# Shaping a minibinder for a polymerase nucleotidyl transferase domain

How does a small protein grip a surface that mixes charge with grease? Charged side chains give up their water reluctantly, exposed backbone needs hydrogen-bond partners, and nonpolar groups need a close fit. All three occur at this site on our target, a polymerase nucleotidyl transferase domain-containing protein from a Deltaproteobacteria bacterium. Our binder is a helical protein of 83 residues. Every complex here is a computed model, and every binding outcome is a prediction drawn from such models, with nothing measured.

Target sequence: MAEPKSEMVERRRGKVAPRDLRIAREFSASLAGHYDRSLFEVTFFGSRARGEGDEESDLDLFVALHQDDPGREVEATALRLACDLTLKHGVLVSALVADRAFLTSHEGYSLLETIEEDGIPL

Starting binder: MRRKRLLKRIVRRFARQLEFRADTSHTRKEYRRFAQKLLRIADDSDDDDDDDDIDRAIEILFQLGENFGDIGDQFERLISLLR

The two are predicted to dock like this:
Amino acid sequence: MAEPKSEMVERRRGKVAPRDLRIAREFSASLAGHYDRSLFEVTFFGSRARGEGDEESDLDLFVALHQDDPGREVEATALRLACDLTLKHGVLVSALVADRAFLTSHEGYSLLETIEEDGIPL
Amino acid sequence: MRRKRLLKRIVRRFARQLEFRADTSHTRKEYRRFAQKLLRIADDSDDDDDDDDIDRAIEILFQLGENFGDIGDQFERLISLLR
């Protein structure tokens, strides 16, 4: 019997510095100020999300879109919001955005597997 | 030393953005070439002056502004952490 994903996520959250989780959640909230929450999912991943990061570690965020973004408008917004947070908090925040077309055509993309294994949904 | 590590992190972050953009679109060789230029600055093991590394990165990103204005704008904002 596989362990429920929610229990795995809760254990990972327990390892994360509260400040890092707050910054990650602030990004998700800021993006939701620009786009409907049904459009996207934000995942906090990487060494900080594993509780293994240090002050020089990037704060890695991934945005999965439920529709196409052919003009890269959502991507540009996410990049700007991540940089806003970098300047505000002094932690290098990185946000990568993948639209529906990419996600459906690249199921085996190695970054996606890492995010599924290590990520904390926001 | 802190400034050089921070510059390398910023440059690598933007190289990652360019590589991902190349992977998520019908790819233009320009995205990969600029990413490699940035990575060379980040990987330069010579003890160059930090100001020289910053100047080279700014020059590369100025070239990006014509084709990738959003990326260049965000890089300029982040290098303020070095000054």

The binder's helix 1 runs from the target's acidic E56, D58 and D60, along the strand from V93 to A98, to F102 and Y109. Its helix 4 lies against the target helix bearing L79 through L87. We compare each trial with the parent sequence, meaning the best design so far.

1. Binder R21 forms a salt bridge with target E75, binder Q74 rests on target L79, R80 and C83, and binder R77 pairs with target D84 and touches L87. Briefly, what does R21M/Q74W/R77K do to binding? It is predicted to impair it severely. No reliable bound arrangement emerges. A lost salt bridge or crowding by tryptophan could be responsible, but we cannot separate the mutations.

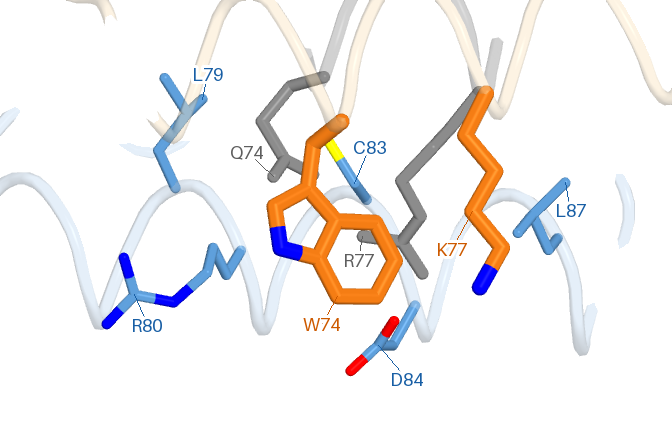
Q74W/R77K beside target L79, R80, C83, D84 and L87, with old side chains gray, new ones orange and target residues blue. Only one of the repeated predictions is pictured each time, with dashes for its possible hydrogen bonds; the text follows the consensus of the predictions, so the two can differ.

2. Binder F20 lies on target L96, V97 and Y109, while binder R21 meets target R72 and E75. Suppose F20H/R21V were present: would this be a poorer binder? Yes, a far poorer one, by prediction. The model cannot place it with confidence. Histidine may be too polar for this patch, and valine cannot replace arginine's salt bridge.

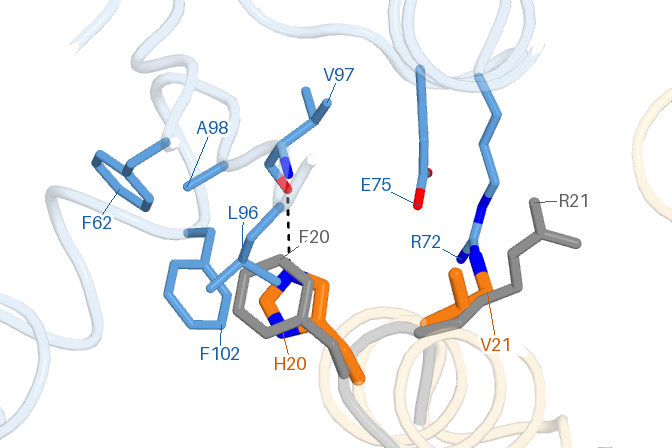
F20H/R21V with target R72, E75, L96, V97 and F102.

3. Binder R13 hydrogen-bonds to the target's V93 backbone and touches S94. Binder R21 pairs with target E75, and binder T24 bonds to target R72 and touches F102. Does R13Q/R21W/T24W bring about stronger binding than the parent sequence has? No, predicted binding weakens drastically, leaving no trustworthy contacts to inspect. Each trial so far replaces R21, which suggests that it matters, though always in company with other mutations.

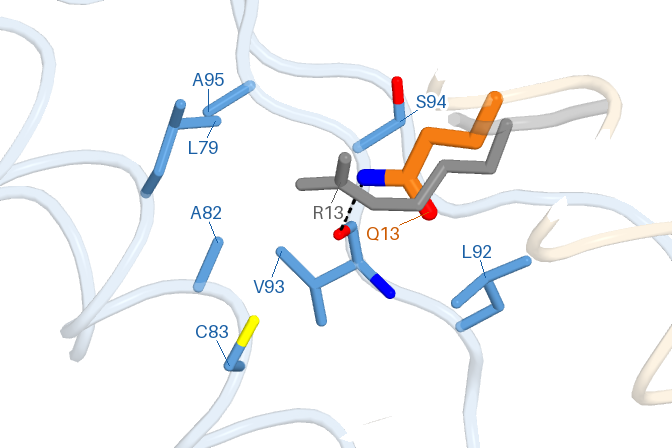
R13Q near target L92, V93, S94 and A95.

4. Binder Q17 hydrogen-bonds to target E75, and binder L78 nestles against target C83, T86 and L87. How would you characterise the effect of Q17M/L78F? Strongly unfavourable: modelled binding suffers, and the binder's placement becomes uncertain. Methionine gives up the polar amide, and phenylalanine may fit badly in leucine's space.

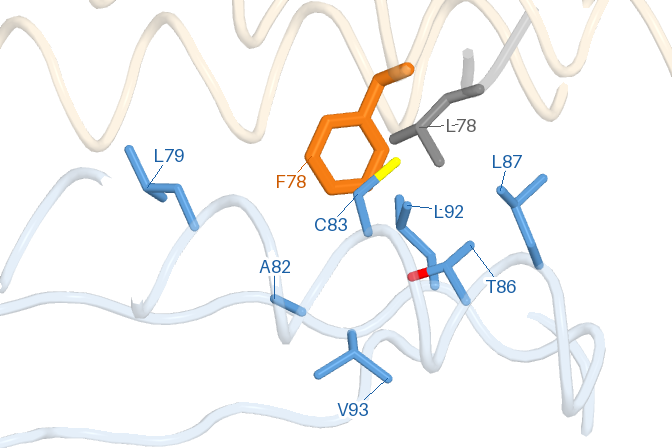
L78F among target C83, T86, L87 and L92.

5. Binder R13 contacts target V93 and S94, binder F20 covers target L96, V97 and Y109, and binder D73 has no steady partner on the target. Can you tell me whether R13L/F20W/D73E affects binding? It seems to: predicted binding improves, and this becomes the parent sequence. W20 keeps the old contacts, adds target F62, A98, F102 and L111, and hydrogen-bonds to the V97 backbone. L13 settles on target L92 and S94, E73 stays clear, and binder Q17 loses its bond to target E75. Tryptophan's broad ring and NH donor offer a plausible explanation, although the other mutations may contribute.

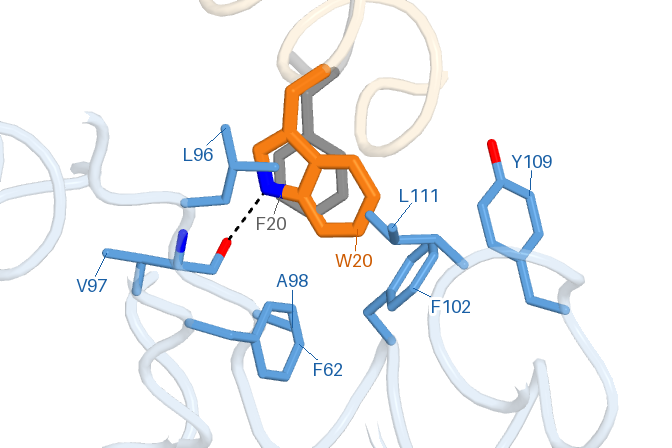
F20W with target F62, L96, V97, A98, F102, Y109 and L111.

6. Binder D23 hydrogen-bonds to target Y109, binder G72 makes no lasting contact, and binder Q74 spans target L79, R80 and C83. Is binding impaired by D23L/G72A/Q74A? No, it is predicted to be roughly preserved, and the parent sequence stays. L23 lies against target F102 and Y109, while A74 reaches only target L79, which binder D70 now also touches. A gain in one place may cancel a loss in another.

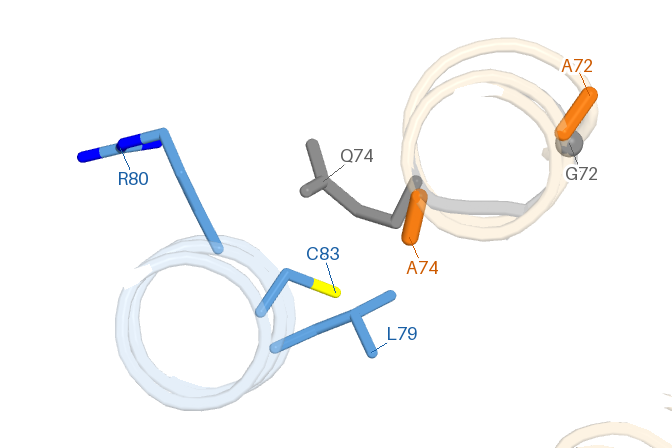
G72A/Q74A opposite target L79, R80 and C83.

7. Binder R77 pairs with target D84, and binder L78 sits on target C83, T86 and L87. What does R77E/L78F do to binding? Impairs it, the model says. E77 touches target C83 but brings a negative charge close to D84. F78 trades target L87 for L92, and binder D70 and Q74 lose contacts along the target helix. Repulsion and awkward bulk are both reasonable suspects.

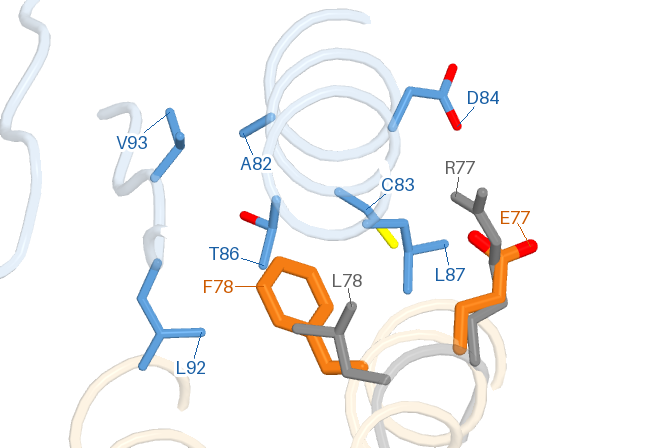
R77E/L78F with target C83, D84, T86, L87 and L92.

8. Binder I10 touches target L92, binder T24 engages target R72 and F102, and binder L78 meets target C83, T86 and L87. If I10T/T24S/L78I were present, would we have a poorer binder? Yes, a poorer one is expected. T10 only grazes L92, S24 keeps a bond to R72 but leaves F102, and I78 leaves L87. Several small losses of fit probably outweigh a new contact between binder R16 and target L96.

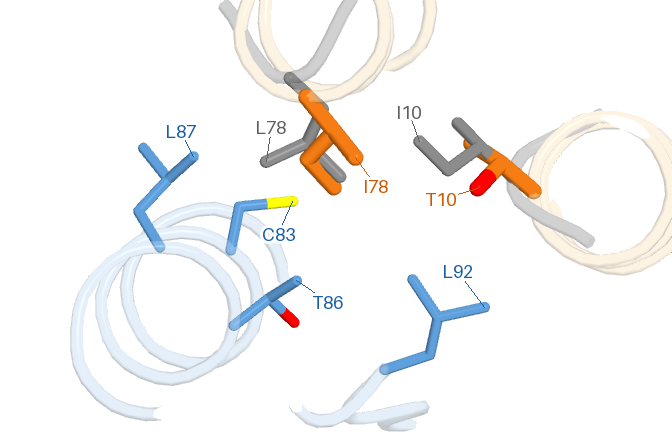
I10T/L78I beside target C83, T86, L87 and L92.

9. Recall that binder D23 bonds to target Y109 and binder L78 contacts target C83, T86 and L87. Does D23L/L78I give stronger binding? No, computed binding about matches that of the parent sequence, which we keep. L23 again covers target F102 and Y109, while I78 misses L87 and binder R9 loses a salt bridge to target D58. Perhaps isoleucine, branched close to the backbone, fits less well and offsets a benefit from L23.

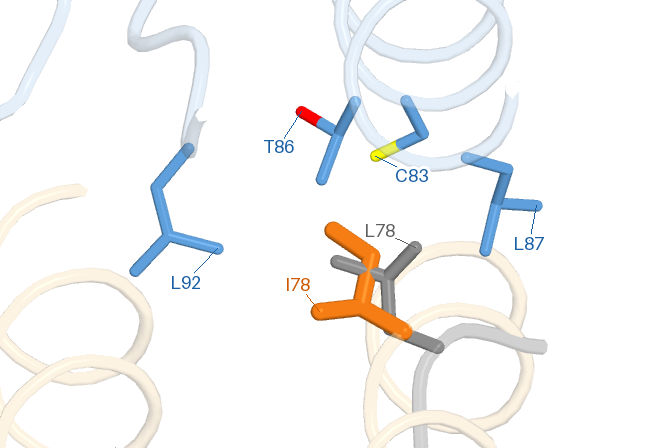
L78I with target C83, T86, L87 and L92.

10. Binder R9 engages target E56, D58 and L92, and binder W20 fills the nonpolar patch around target V97. How should we characterise R9N/W20I? Very unfavourable: predicted binding falls sharply, and no convincing complex forms. Isoleucine has neither tryptophan's breadth nor its side-chain donor, and asparagine lacks arginine's reach and charge, so either mutation could be costly.

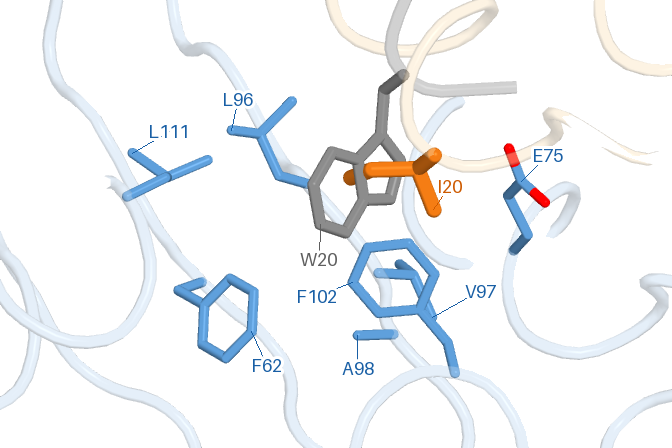
W20I among target F62, L96, V97, F102 and L111.

11. Binder L13 rests on target L92 and S94, binder L64 in helix 3 has no steady target contact, and binder Q74 spans target L79, R80 and C83. Would you say L13K/L64V/Q74A affects binding? It appears to: modelled binding weakens. K13 bonds to the target's V93 backbone and binder Q17 regains target E75, but A74 retains only L79. The added hydrogen bonds apparently fail to repay the lost packing, and V64 might also disturb the binder's own fold.

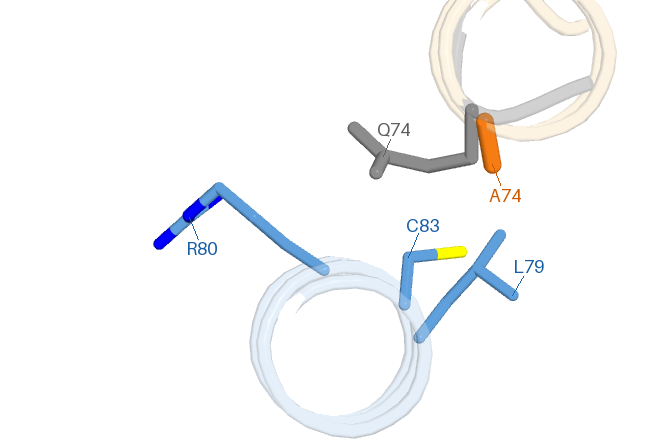
Q74A facing target L79, R80 and C83.

12. Binder R5 forms a salt bridge with target E56, and binder L78 lies on target C83, T86 and L87. Is binding impaired by R5Q/L78M? No, it is about preserved in the prediction, and the parent sequence stands. Q5 scarcely reaches E56, M78 keeps C83 and T86, and binder R77 picks up C83. The salt bridge looks dispensable, and losing the contact from position 78 to L87 need not be harmful.

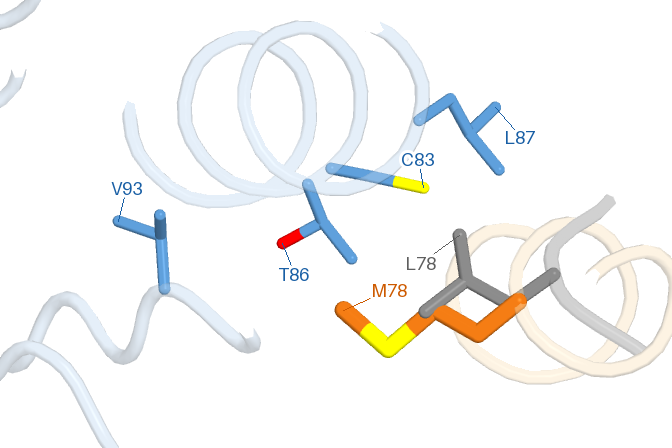
L78M near target C83, T86, L87 and V93.

13. Binder L13 touches target L92 and S94, binder D70 touches target A76, and binder L81 touches target L87. Briefly, L13I/D70K/L81K and binding? The prediction is that they impair it. I13 keeps L92 but exchanges S94 for target D58, while both lysines keep their predecessors' partners. Placing a nonpolar group by an aspartate, or a charge by a leucine, may be the cost, but the contacts do not settle it.

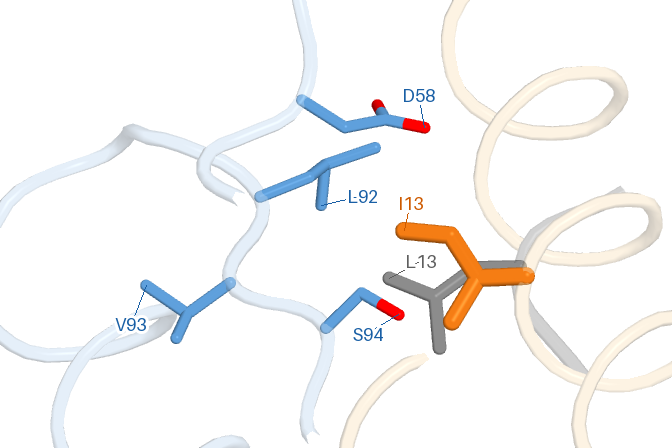
L13I with target D58, L92, V93 and S94.

14. Binder L13 lies on target L92 and S94, while binder Q17 touches target L79 and bonds to the A95 backbone. Suppose we had L13F/Q17V: would the binder be poorer? No, it is predicted to be about as good, and the parent sequence remains. F13 contacts target L79, V93 and S94, V17 just brushes L79, and binder I10 leaves target L92. The larger ring may make up for what valine surrenders.

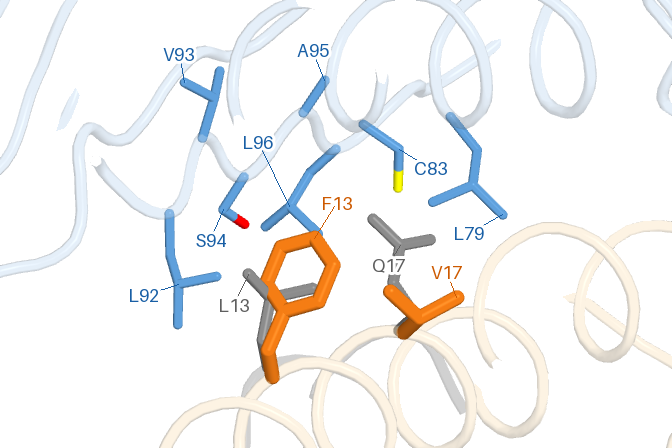
L13F/Q17V beside target L79, L92, V93, S94 and A95.

15. Binder R9 bonds to the target's E56 backbone, pairs with D58 and touches L92. Binder I10 and I71 rest on target L92 and L79, respectively. Does R9Y/I10V/I71M bring about stronger binding? No, computed binding weakens. Y9 moves to target T86, V91 and L92, V10 loses steady contact, and M71 hardly meets L79. Other contacts rearrange around target C83, but they probably do not compensate for releasing the acidic loop and loosening the nonpolar fit.

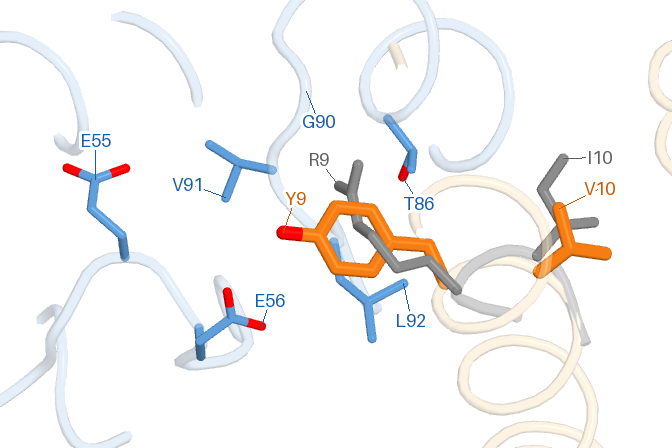
R9Y/I10V with target E56, T86, V91 and L92, the old binder superimposed on the new pose.

16. Binder Q17 engages target L79 and A95, and binder R77 pairs with target D84. How would you describe the effect of Q17A/R77W? Neutral: predicted binding is essentially unaltered, so we keep the parent sequence. A17 still touches L79, and W77 lies on target R80 and C83. The binder shifts, bringing its L6 onto target T86 and L87, moving its R9 salt bridge from target D58 to E56, and lifting its I10 off target L92. New packing seems to balance the losses.

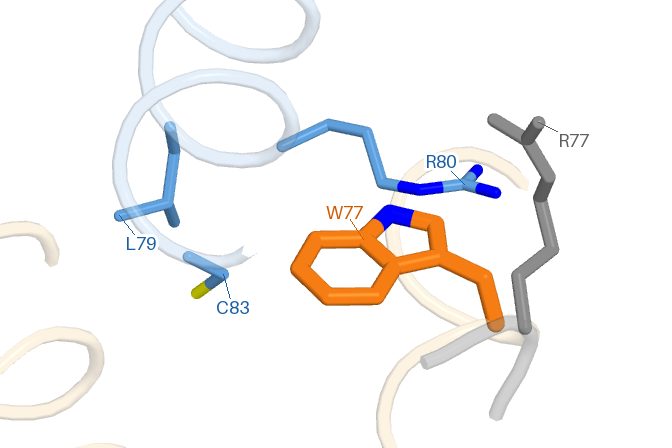
R77W with target L79, R80 and C83, the old binder superimposed on the new pose.

17. Binder D23 hydrogen-bonds to target Y109, and binder D48 sits in a loop without steady target contact. Can you tell me whether D23L/D48L affects binding? It seems to: predicted binding improves greatly, and this becomes the parent sequence. L23 covers target F102 and Y109, L48 makes no steady contact, and binder D70 leaves target A76. Leucine plausibly suits those aromatic rings better than a carboxylate does, a benefit that companion mutations may mask in trials 6 and 9. D48L could also contribute in a way the contacts do not reveal.

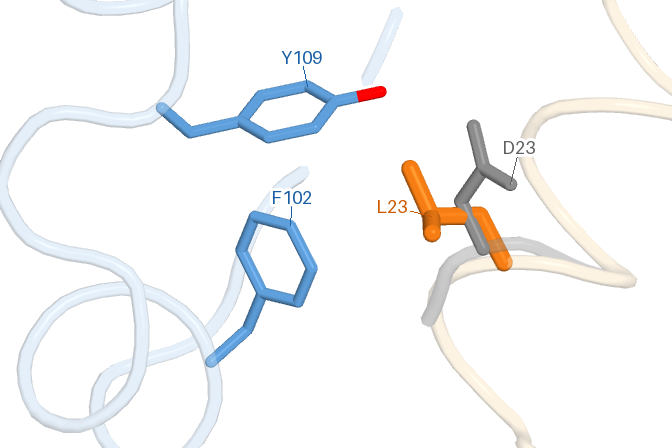
D23L against target F102 and Y109.

18. Binder R33 in helix 2 and D52 in helix 3 have no lasting target contacts, while binder Q74 spans target L79, R80 and C83. Is binding impaired by R33E/D52E/Q74A? Yes, heavily, according to the model. A74 again keeps only L79, E33 and E52 stay clear, and binder D70 regains target A76. A cost for shortening Q74 fits trials 6 and 11, although the charge reversal at position 33 might also unsettle the binder.

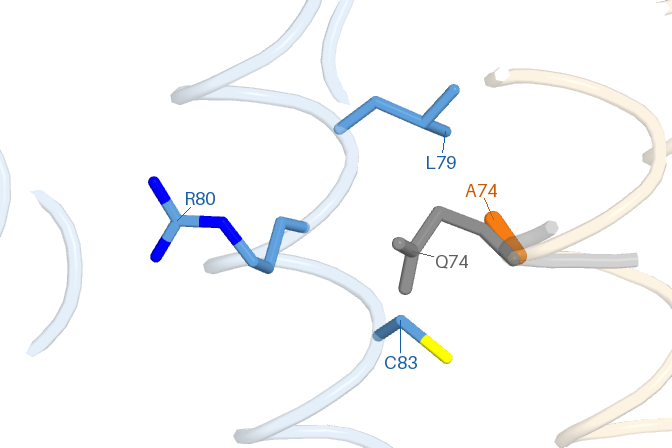
Q74A alongside target L79, R80 and C83.

The best design overall comes from trial 17. It carries R13L/F20W/D23L/D48L/D73E, has a confidently modelled interface, and is predicted to bind far better than the starting binder.

Final binder: MRRKRLLKRIVRLFARQLEWRALTSHTRKEYRRFAQKLLRIADDSDDLDDDDDIDRAIEILFQLGENFGDIGEQFERLISLLR

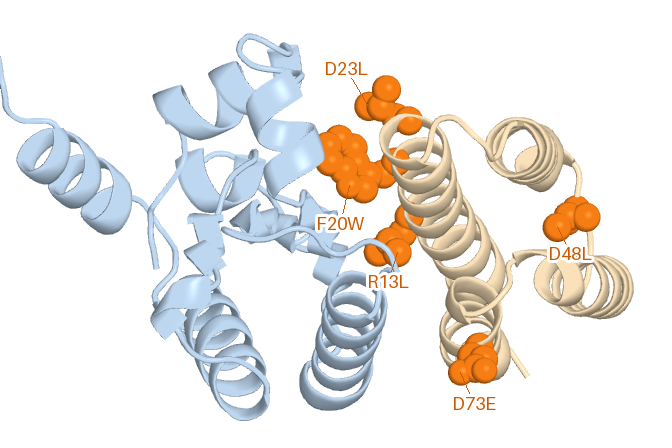
The whole final complex, with the target pale blue, the binder pale orange and side chains that differ from the start shown as orange spheres.

So what does this target want? On binder helix 1, the predictions favour tryptophan at 20, packing broadly while bonding to the target's V97 backbone, and leucine at 23 against target F102 and Y109. Position 13 appears suited to leucine or phenylalanine. Around these, the favoured design keeps binder R9 and R16 at the acidic patch, I10 on target L92, and R21 and T24 by target E75 and R72. Binder R5 and Q17 look more negotiable.

On binder helix 4, the predictions favour glutamine at 74 and leucines at 78 and 81, with methionine tolerated at 78 and either arginine or tryptophan at 77. They argue against a negative charge facing target D84, alanine at 74, phenylalanine at 78, a smaller side chain at 20, and replacing binder R9 or R21. Since every trial combines mutations, each of these preferences remains an inference.